# Side-chain replacements in a nanobody against nucleoside 2-deoxyribosyltransferase

Target, nucleoside 2-deoxyribosyltransferase from Alphaproteobacteria: MSRPSIYLAGPEVFLADTVGFFAKKQALCRQFGFEPLAPLDAEHRDGEQPLSRRIYLRNVELARAADLVIANLSPFRGPSADVGTVWEVGFALALGKPVFGYSNDPRSYPERVAAHVHGQPLTRTDGRLFGADKLAVEDFGLADNLMIAECLMETGGMVLAEGNRPQPLDALDLFRVCLHRASERFSGSVLNP

Starting nanobody: QVQLVESGGGLVQAGGSLRLSCAASGSISNIYEAGWYRQAPGKERELVAAITDGGRINYADSVKGRFTISRDNAKNTVYLQMNSLKPEDTAVYYCNFSELKLRGGYLYAREYWGKGTPVTVSS

The two are predicted to dock like this:
């Protein structure tokens, strides 16, 4: 029987050893009864579209083909999740696909902005938080922009590490939690051989 | 603070059996998943078996049909029955408990790991 497929969204495509890292994620998916769809580049061919266009089309095709998405929404190059990953989450949700998100950084959005952008505490004025740049900062008790946090709460949810210490971008403990949760929703085949 | 205490490891001949157990000492309020992992020298830690609070079980392909995981929720204990052991099963076996709490619309996970119990399968 065909296994449900997972599109593996996240900024890990930027790791130095992308192939080795995704081999680990793919092995875990298969152990939990899923077929992984990893956003690894196809070989470039002469006369083809630009590489960026080919990557975009390939990733869209994989996300469209998948039965669900697991998204690494850990902060990437700033206080928020990778924008490419966020786009893919929105795309998958519009197609009605379940999305399971995680972040290896448990800090609230104001804490992330203070640490990543300013290197100093935020200032509270008239019930609003402000950065040193005089711009308001969201303070809804969420880990990222409300559009990211709220959209996941209506589908597969968002898993954070307990505590206040961020884990590395490539930590897999929370990815495993997402696999367990997806397995409970999509498959019972392990128990009924 | 929570500690996981593994027991049941040791030296066994190929074809033999061992039963590993792992009990949580301390208070864990919501165990979502319990499992066993193993690490042979020079290799990465790999999943052996995992069982969720809903009763779903995942086994590594290399142990299917030989190993059986079970849990006793009342005792916060997980067991691994290892039959038909092979020299390739030689490793340090680690238990893992995952605690999952809903708070403010987010799910918060905490991972607990045992110190490991060595298993050696001689030919």
């Amino acid at each position: 029987m065909s296994r449900p497929s997972i599109y593996l969204a996240g900024p890990e495509v930027f790791l130095a050893d992308t192939v080795g890292f995704f081999a680990k994620k793919q092995a875990l998916c298969r152990q939990f009864g899923f077929e992984p769809l990893a956003p690894l580049d196809a070989e470039h061919r002469d006369g083809e579209q630009p590489l960026s266009r080919r990557i975009y089309l390939r990733n869209v095709e994989l996300a469209r083909a998948a039965d669900l998405v697991i998204a690494n929404l850990s902060p990437f190059r700033g206080p928020s999740a990778d924008v490419g990953t966020v786009w893919e989450v929105g795309f998958a949700l519009a197609l009605g696909k379940p999305v399971f998100g995680y972040s290896n950084d448990p800090r609230s959005y104001p804490e992330r902005v203070a640490a990543h952008v300013h290197g100093q505490p935020l200032t509270r004025t008239d019930g609003r938080l402000f950065g040193a740049d005089k711009l308001a900062v969201e303070d809804f008790g969420l880990a990222d922009n409300l559009m990211i946090a709220e959209c996941l709460m209506e589908t597969g949810g968002m898993v954070l590490a307990e505590g206040n210490r961020p884990q590395p971008l490539d930590a897999l403990d929370l990815f495993r939690v997402c696999l367990h949760r997806a397995s409970e929703r999509f498959s019972g085949s392990v128990l009924n051989p | 603070q929570v500690q996981l205490v593994e027991s049941g490891g040791g030296l066994v001949q190929a074809g033999g059996s061992l039963r590993l157990s792992c009990a949580a000492s301390g208070s864990i309020s919501n165990i979502y998943e319990a499992g066993w992992y193993r690490q042979a020298p020079g290799k990465e830690r790999e999943l052996v078996a995992a069982i969720t609070d809903g009763g779903r079980i995942n086994y590594a392909d290399s142990v299917k049909g030989r190993f059986t995981i079970s849990r006793d929720n009342a005792k916060n204990t997980v067991y691994l029955q290892m039959n038909s052991l092979k020299p390739e099963d030689t490793a340090v076996y680690y238990c893992n408990f995952s605690e999952l709490k809903l708070r403010g619309g987010y799910l918060y996970a905490r991972e607990y790991w045992g110190k490991g119990t060595p298993v050696t399968v001689s030919s």

Residues are numbered sequentially along each chain, not by an antibody scheme. Every structure and outcome here is computed, and none is measured.

The site includes a target helix carrying Asp173, Arg176, Val177, His180, Arg181 and Glu184, a strand from Met158 to Ala161, and another helix carrying Gln31 and Phe32. The binder's CDR3 loop pairs backbone to backbone with the strand, while CDR1, CDR2 and the framework meet the helices. Each trial is compared with the parent, the best design so far.

## Trial 1: Leu107 to Tyr

What does an aromatic ring do at this CDR3 position?

Result: The design ranks better and becomes the parent. Like leucine, tyrosine pairs its backbone with target Met158 and Leu160 and packs against Val159 and Arg181. It adds packing on Met158 and a hydrogen bond to Arg181, while binder Leu100 settles onto target Val177 and Arg181. A ring with a polar tip plausibly suits this partly greasy, partly charged surface.

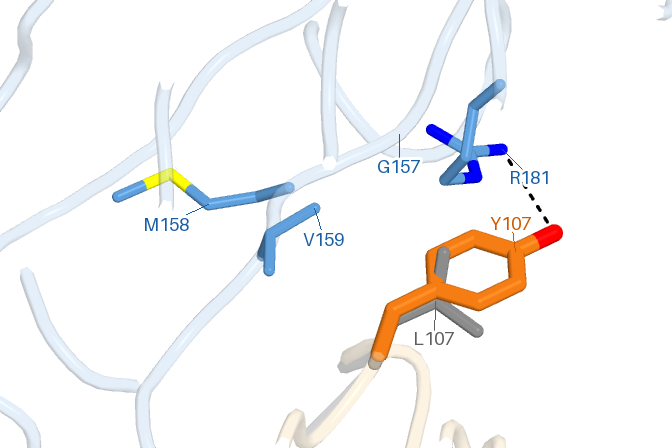
Leu107 to Tyr beside target Met158, Val159 and Arg181, with the old side chain gray, the new one orange and target residues blue. These views use one predicted model apiece and draw its polar contacts as dashes; a bond that most other predictions lack is treated as absent in the text.

## Trial 2: Tyr108 to Arg

How does a positive charge fare one step along CDR3?

Result: The ranking is about the same, so the parent stays. Arginine keeps tyrosine's packing on target Leu160 and Glu162 and adds a hydrogen bond to the Ala161 backbone. Its long stem apparently substitutes for the ring.

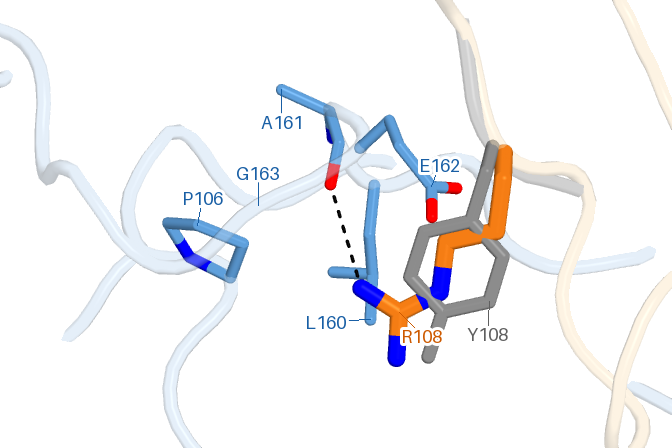
Tyr108 to Arg beside target Leu160, Ala161 and Glu162.

## Trial 3: Gly55 to Arg

What happens when this CDR2 glycine acquires a long side chain?

Result: The design scores level with the parent and is set aside. Both residues only graze target Leu191, so the added charge seems to find no partner.

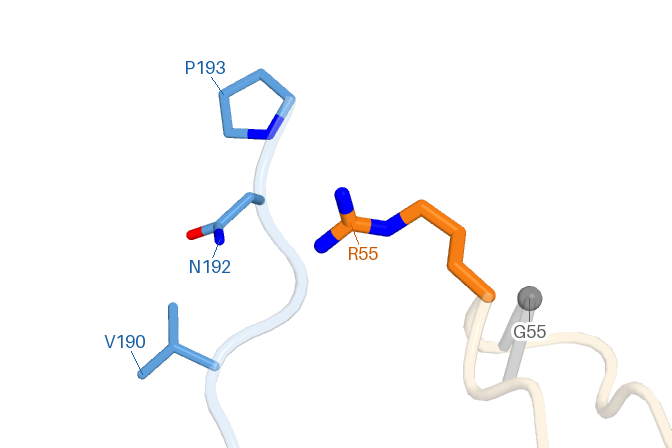
Gly55 to Arg near target Val190, Asn192 and Pro193.

## Trial 4: Ser98 to Phe

How does a ring compare with serine at the base of CDR3?

Result: It ranks worse and is dropped. Serine has no stable contact with the target. Phenylalanine reaches target Val177, but binder Leu100 loses its contact there, and binder Glu111 lies near the like charge of target Asp173. The ring may be too bulky for this space.

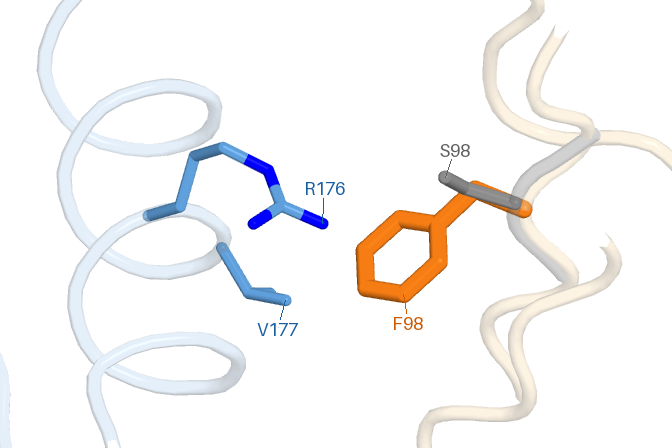
Ser98 to Phe beside target Arg176 and Val177.

## Trial 5: Gly105 to Asp

What does an acidic side chain do in the middle of CDR3?

Result: The replacement is predicted to weaken binding and is not kept. Glycine hardly reaches target Met153. Aspartate packs on Leu142 and Met153 but approaches the negative Glu150, and binder Tyr106 loses contact with Met153. Charge repulsion is a likely cost, and so perhaps is the loss of glycine's flexibility.

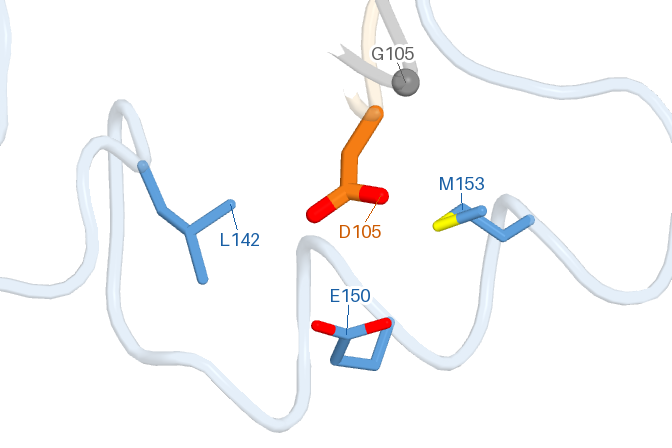
Gly105 to Asp beside target Leu142, Glu150 and Met153.

## Trial 6: Leu100 to Phe

How does a larger hydrophobic residue fare at this CDR3 position?

Result: The design scores far below the parent and is discarded. Phenylalanine packs on target Val177 and Arg181, just as leucine does. The contacts do not explain the drop, though a rigid ring may fit poorly here.

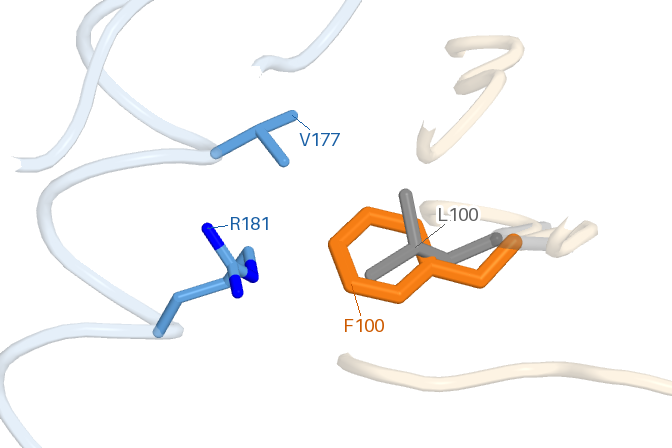
Leu100 to Phe beside target Val177 and Arg181.

## Trial 7: Ser98 to Ile

What does a branched aliphatic side chain do at the base of CDR3?

Result: Isoleucine is computed to be favorable, and this design becomes the parent. It packs on target Val177, which serine does not, and binder Leu47 and Thr52 gain hydrogen bonds to target Gln31 and Glu184, respectively. Binder Leu100 loses Val177, as in trial 4, so that loss cannot separate the outcomes. The compact shape probably fills the gap better than a ring.

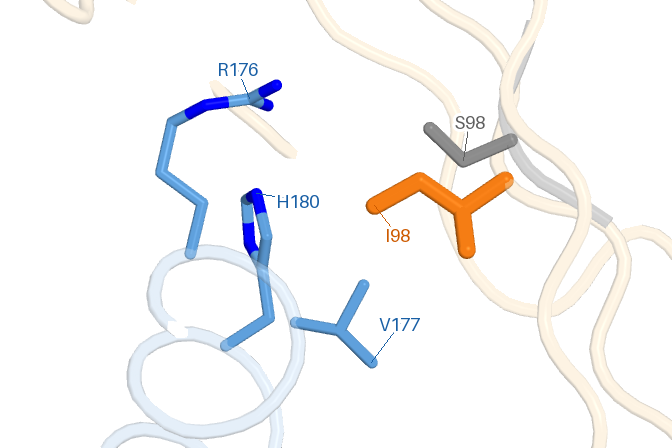
Ser98 to Ile beside target Arg176, Val177 and His180.

## Trial 8: Ala50 to Pro, Arg103 to Tyr and Tyr107 to Gln

How do one CDR2 and two CDR3 replacements act together?

Result: The ranking hardly moves, and none is kept. Pro50 packs on target Phe32 and His180, where alanine only brushes His180. Tyr103 gives up arginine's salt bridge to target Glu162. Gln107 retains the backbone pairing and hydrogen-bonds to target Arg181, but packs less widely than tyrosine. Gains and losses may cancel.

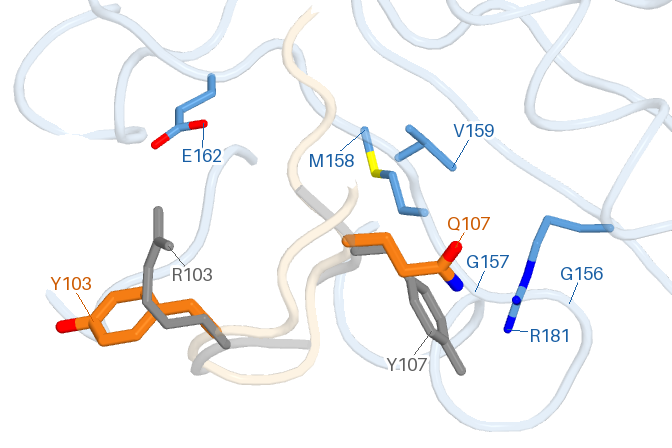
Tyr107 to Gln and Arg103 to Tyr, with target Met158, Val159, Glu162 and Arg181.

## Trial 9: Glu33 to Asp, Tyr108 to Arg and Glu111 to Leu

What follows from shortening a CDR1 acid while changing charges in CDR3?

Result: The combination scores above the parent and takes its place. Glu33 packs on target His180, whereas Asp33 hydrogen-bonds to it and forms a salt bridge with Arg176. Arg108 keeps contact with target Glu162 but not Leu160. Leu111 gives up glutamate's salt bridge to target Arg176 and packs on Asp173 without repelling it, and binder Tyr37 gains a hydrogen bond to Asp173.

Arg108 alone makes no difference on an earlier parent, which hints that the other replacements matter more, but neither is tested alone.

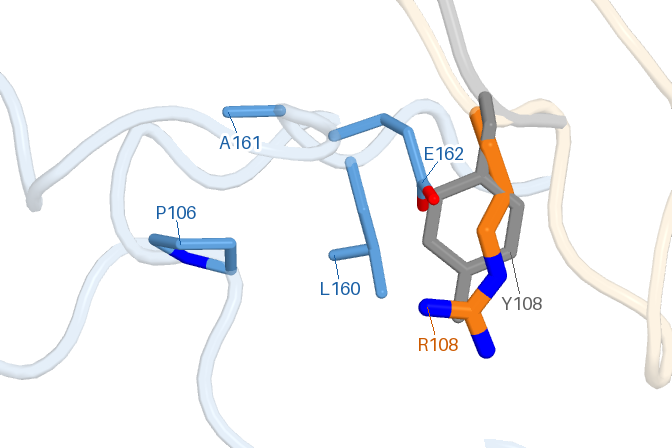
Tyr108 to Arg beside target Leu160, Ala161 and Glu162.

## Trial 10: Leu100 to Phe

How does this ring behave with Ile98 and Leu111 now in the binder?

Result: Again it ranks far worse, and leucine stays. Leucine packs on target Val177, while phenylalanine also reaches Val159 and Arg181, and binder Tyr32 loses Val177. A large drop on both parents suggests a limit on size or shape that extra contact cannot offset.

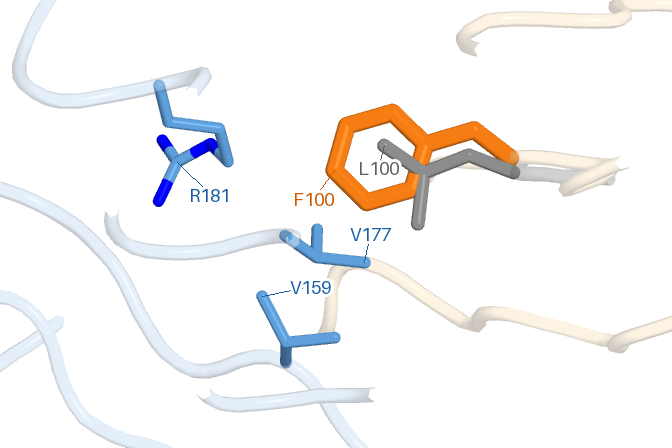
Leu100 to Phe beside target Val159, Val177 and Arg181.

## Trial 11: Ile51 to Trp, Arg56 to Ile and Gly104 to Ala

What do these hydrophobic replacements in CDR2 and CDR3 do?

Result: Together they are computed to be neutral, and the parent stands. Positions 51 and 104 remain at the fringe, near target His180 and Met153, respectively. Ile56 keeps packing on target Glu184 and trades arginine's contacts with Ser183 and Ser187 for Gly188. Binder Tyr32 loses its helix packing while binder Leu47 gains contact with target Gln31, perhaps an even exchange.

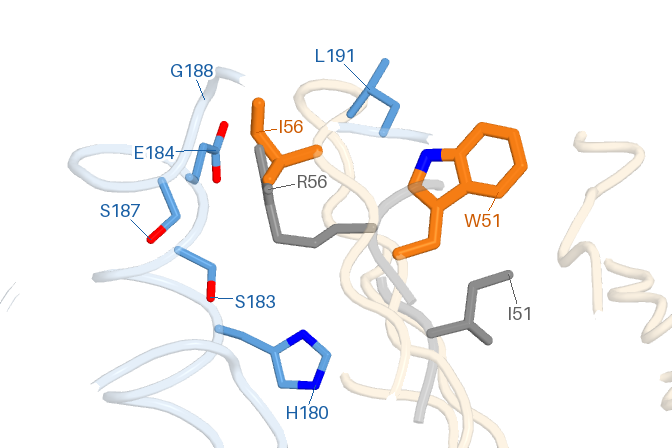
Arg56 to Ile and Ile51 to Trp, with target His180, Ser183, Glu184, Ser187 and Gly188.

## Trial 12: Tyr59 to Asn

What happens when this CDR2 ring becomes a small amide?

Result: The design ranks alongside the parent, which is retained. Either residue makes only glancing contact with target Gln31, so the ring seems to contribute little.

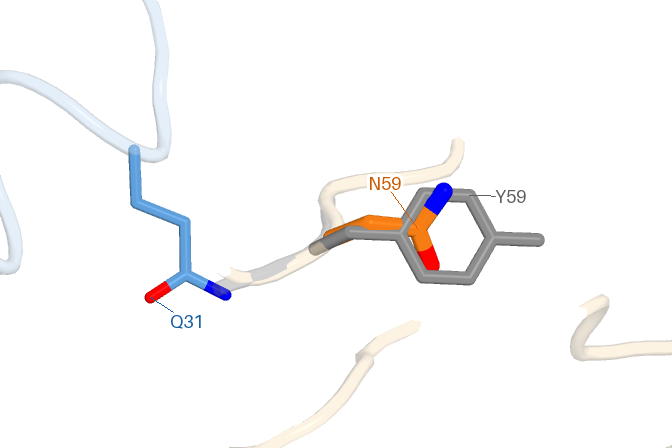
Tyr59 to Asn near target Gln31.

## Trial 13: Asn58 to Phe

What does the opposite kind of exchange do next door?

Result: It is predicted to strengthen binding and gives the new parent. Asparagine packs on target Phe32 and hydrogen-bonds to His180. Phenylalanine instead lies against Ala27, Leu28 and Gln31, a largely nonpolar helix face that plausibly suits a broad ring.

Other contacts rearrange too. Binder Thr52 packs on target Phe32, and binder Asp53 hydrogen-bonds to target His180. The backbone of binder Ala34 bonds to target Arg176, which loses its salt bridge with binder Asp33.

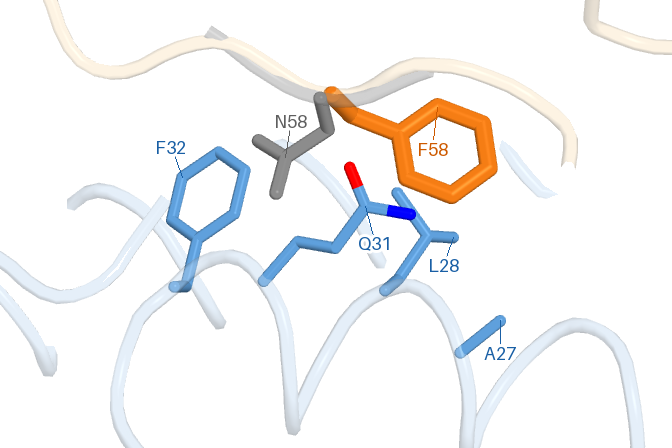
Asn58 to Phe beside target Ala27, Leu28, Gln31 and Phe32, with the old binder laid onto the new pose.

## Trial 14: Arg103 to His

How does histidine compare with arginine in this part of CDR3?

Result: No real change is predicted, and arginine stays. Histidine loses the salt bridge to target Glu162 and finds no lasting partner. Together with trial 8, this suggests the bridge is dispensable.

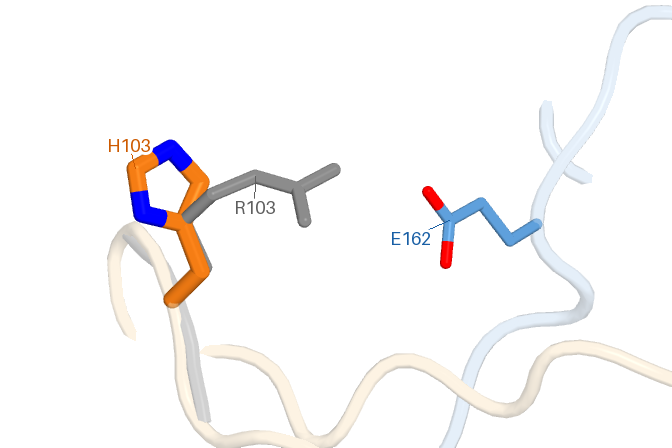
Arg103 to His near target Glu162.

## Trial 15: Tyr106 to Arg

What happens when this CDR3 aromatic becomes a charged residue?

Result: The two designs score about equally, so the parent remains. Tyrosine packs among target Leu142, Ala143, Met153, Met158 and Leu160 and hydrogen-bonds to the Ala143 backbone. Of these, arginine keeps only Met153, but it bonds to the Ala149 backbone and forms a salt bridge with Glu150. The polar contacts appear to compensate for lost packing.

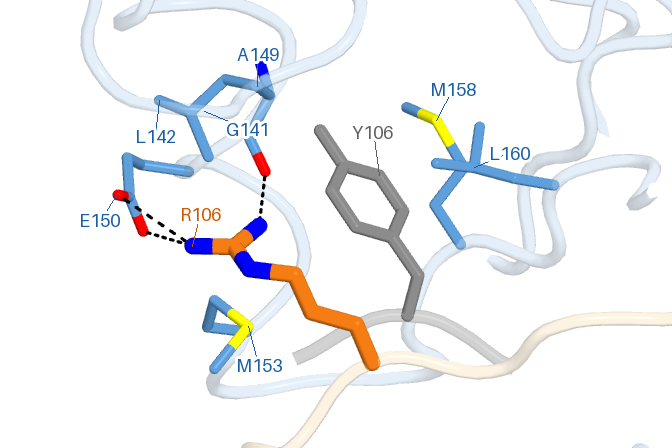
Tyr106 to Arg among target Leu142, Ala149, Glu150, Met153, Met158 and Leu160.

## Trial 16: Phe58 to Ile

How does an aliphatic side chain compare with the ring in CDR2?

Result: Isoleucine is computed to be unfavorable and is rejected. It packs on target Phe32 instead of Ala27, Leu28 and Gln31. The pose shifts, bringing binder Asp33 near the like charge of target Glu184. Both asparagine and isoleucine miss the patch that phenylalanine covers, so reach and shape seem to matter beyond hydrophobicity.

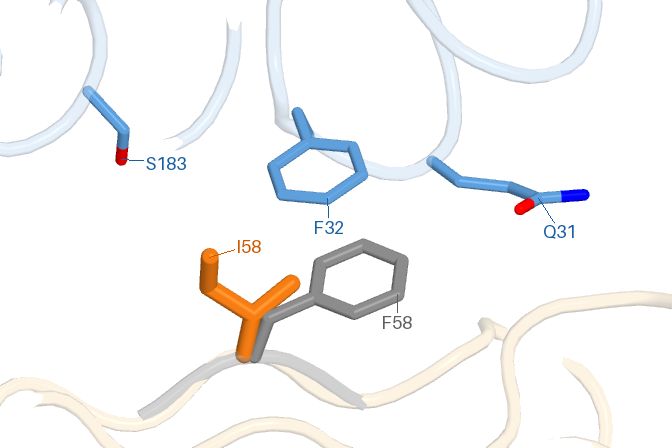
Phe58 to Ile near target Gln31, Phe32 and Ser183, with the old binder laid onto the new pose.

## Trial 17: Asp33 to Thr, Gly35 to Lys and Arg110 to Pro

How do two CDR1 replacements combine with a proline in CDR3?

Result: The design ranks far worse, and all three are dropped. Thr33 loses aspartate's hydrogen bond and packing with target His180. Where glycine just skims target Arg176, Lys35 brings a like charge close, although it forms a salt bridge with Asp173. Pro110 packs on target Glu162, which arginine scarcely meets.

The pose moves, and binder Ala34 and Tyr37 lose their hydrogen bonds to target Arg176. Disruption there is a plausible cause, but no single replacement can be blamed.

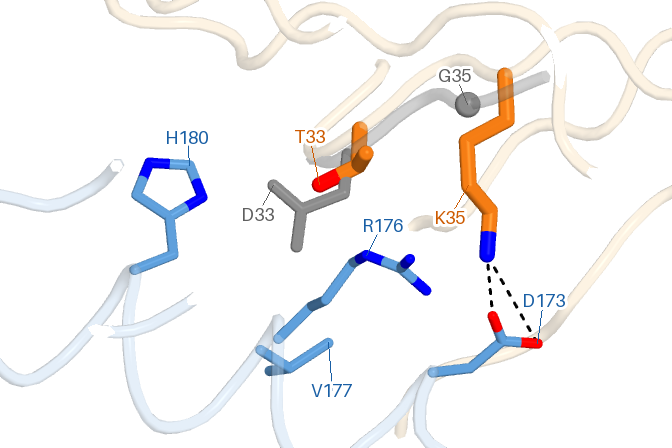
Asp33 to Thr and Gly35 to Lys beside target Asp173, Arg176, Val177 and His180.

## Trial 18: Tyr59 to Asn

What does this replacement do with Phe58 as its neighbor?

Result: It again scores level with the parent and is not adopted. Both residues hydrogen-bond to target Gln31 through their backbone, which probably explains why the side chain matters little.

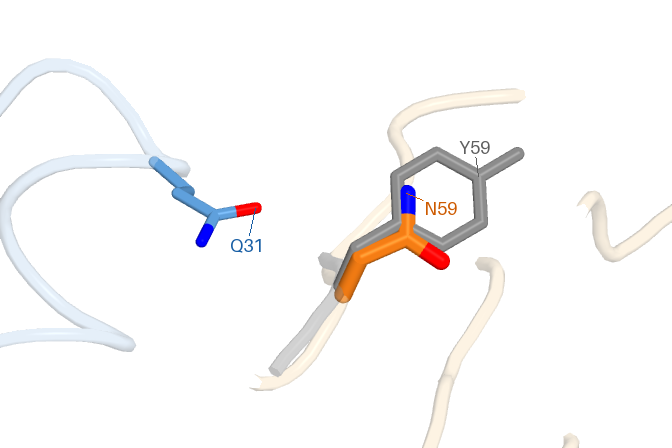
Tyr59 to Asn beside target Gln31.

## The final design

The best design comes from trial 13 and carries Asp33, Phe58, Ile98, Tyr107, Arg108 and Leu111. It ranks far better than the start, and its interface is predicted with confidence.

Final nanobody: QVQLVESGGGLVQAGGSLRLSCAASGSISNIYDAGWYRQAPGKERELVAAITDGGRIFYADSVKGRFTISRDNAKNTVYLQMNSLKPEDTAVYYCNFIELKLRGGYYRARLYWGKGTPVTVSS

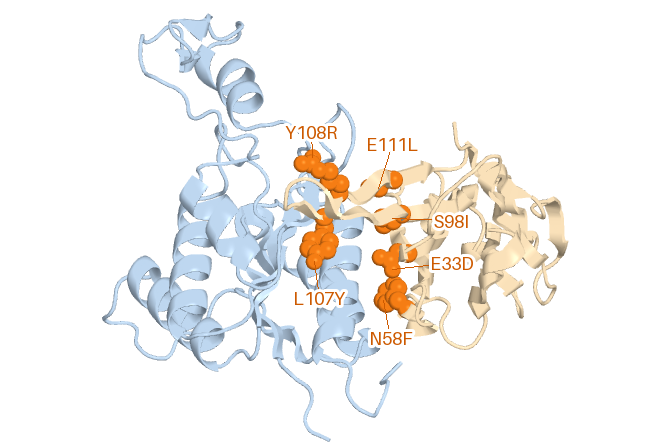
The whole final complex, with the target pale blue, the binder pale orange and side chains that differ from the start as orange spheres.

## What this target wants from a binder

The predictions favor a CDR3 whose backbone, at positions 107 and 109, pairs with target Met158, Leu160 and Glu162. Tyrosine at 107 adds packing and a hydrogen bond to target Arg181. Around target Val177, they favor compact aliphatic side chains, Ile98 and Leu100. In CDR2, they favor phenylalanine at 58, lying against target Ala27, Leu28 and Gln31.

Polar contacts complete the modelled interface: binder Asp33 with target His180, the binder Ala34 backbone with target Arg176, and binder Tyr37 with target Asp173 and Arg176. Asp33 and the uncharged Leu111 beside target Asp173 are favored as part of a group. Binder positions 55, 59, 103, 106 and 108 tolerate the alternatives tried.

The predictions disfavor phenylalanine at binder position 98 and especially at 100, aspartate at 105 near target Glu150, isoleucine in place of Phe58, and the combination of Thr33, Lys35 and Pro110.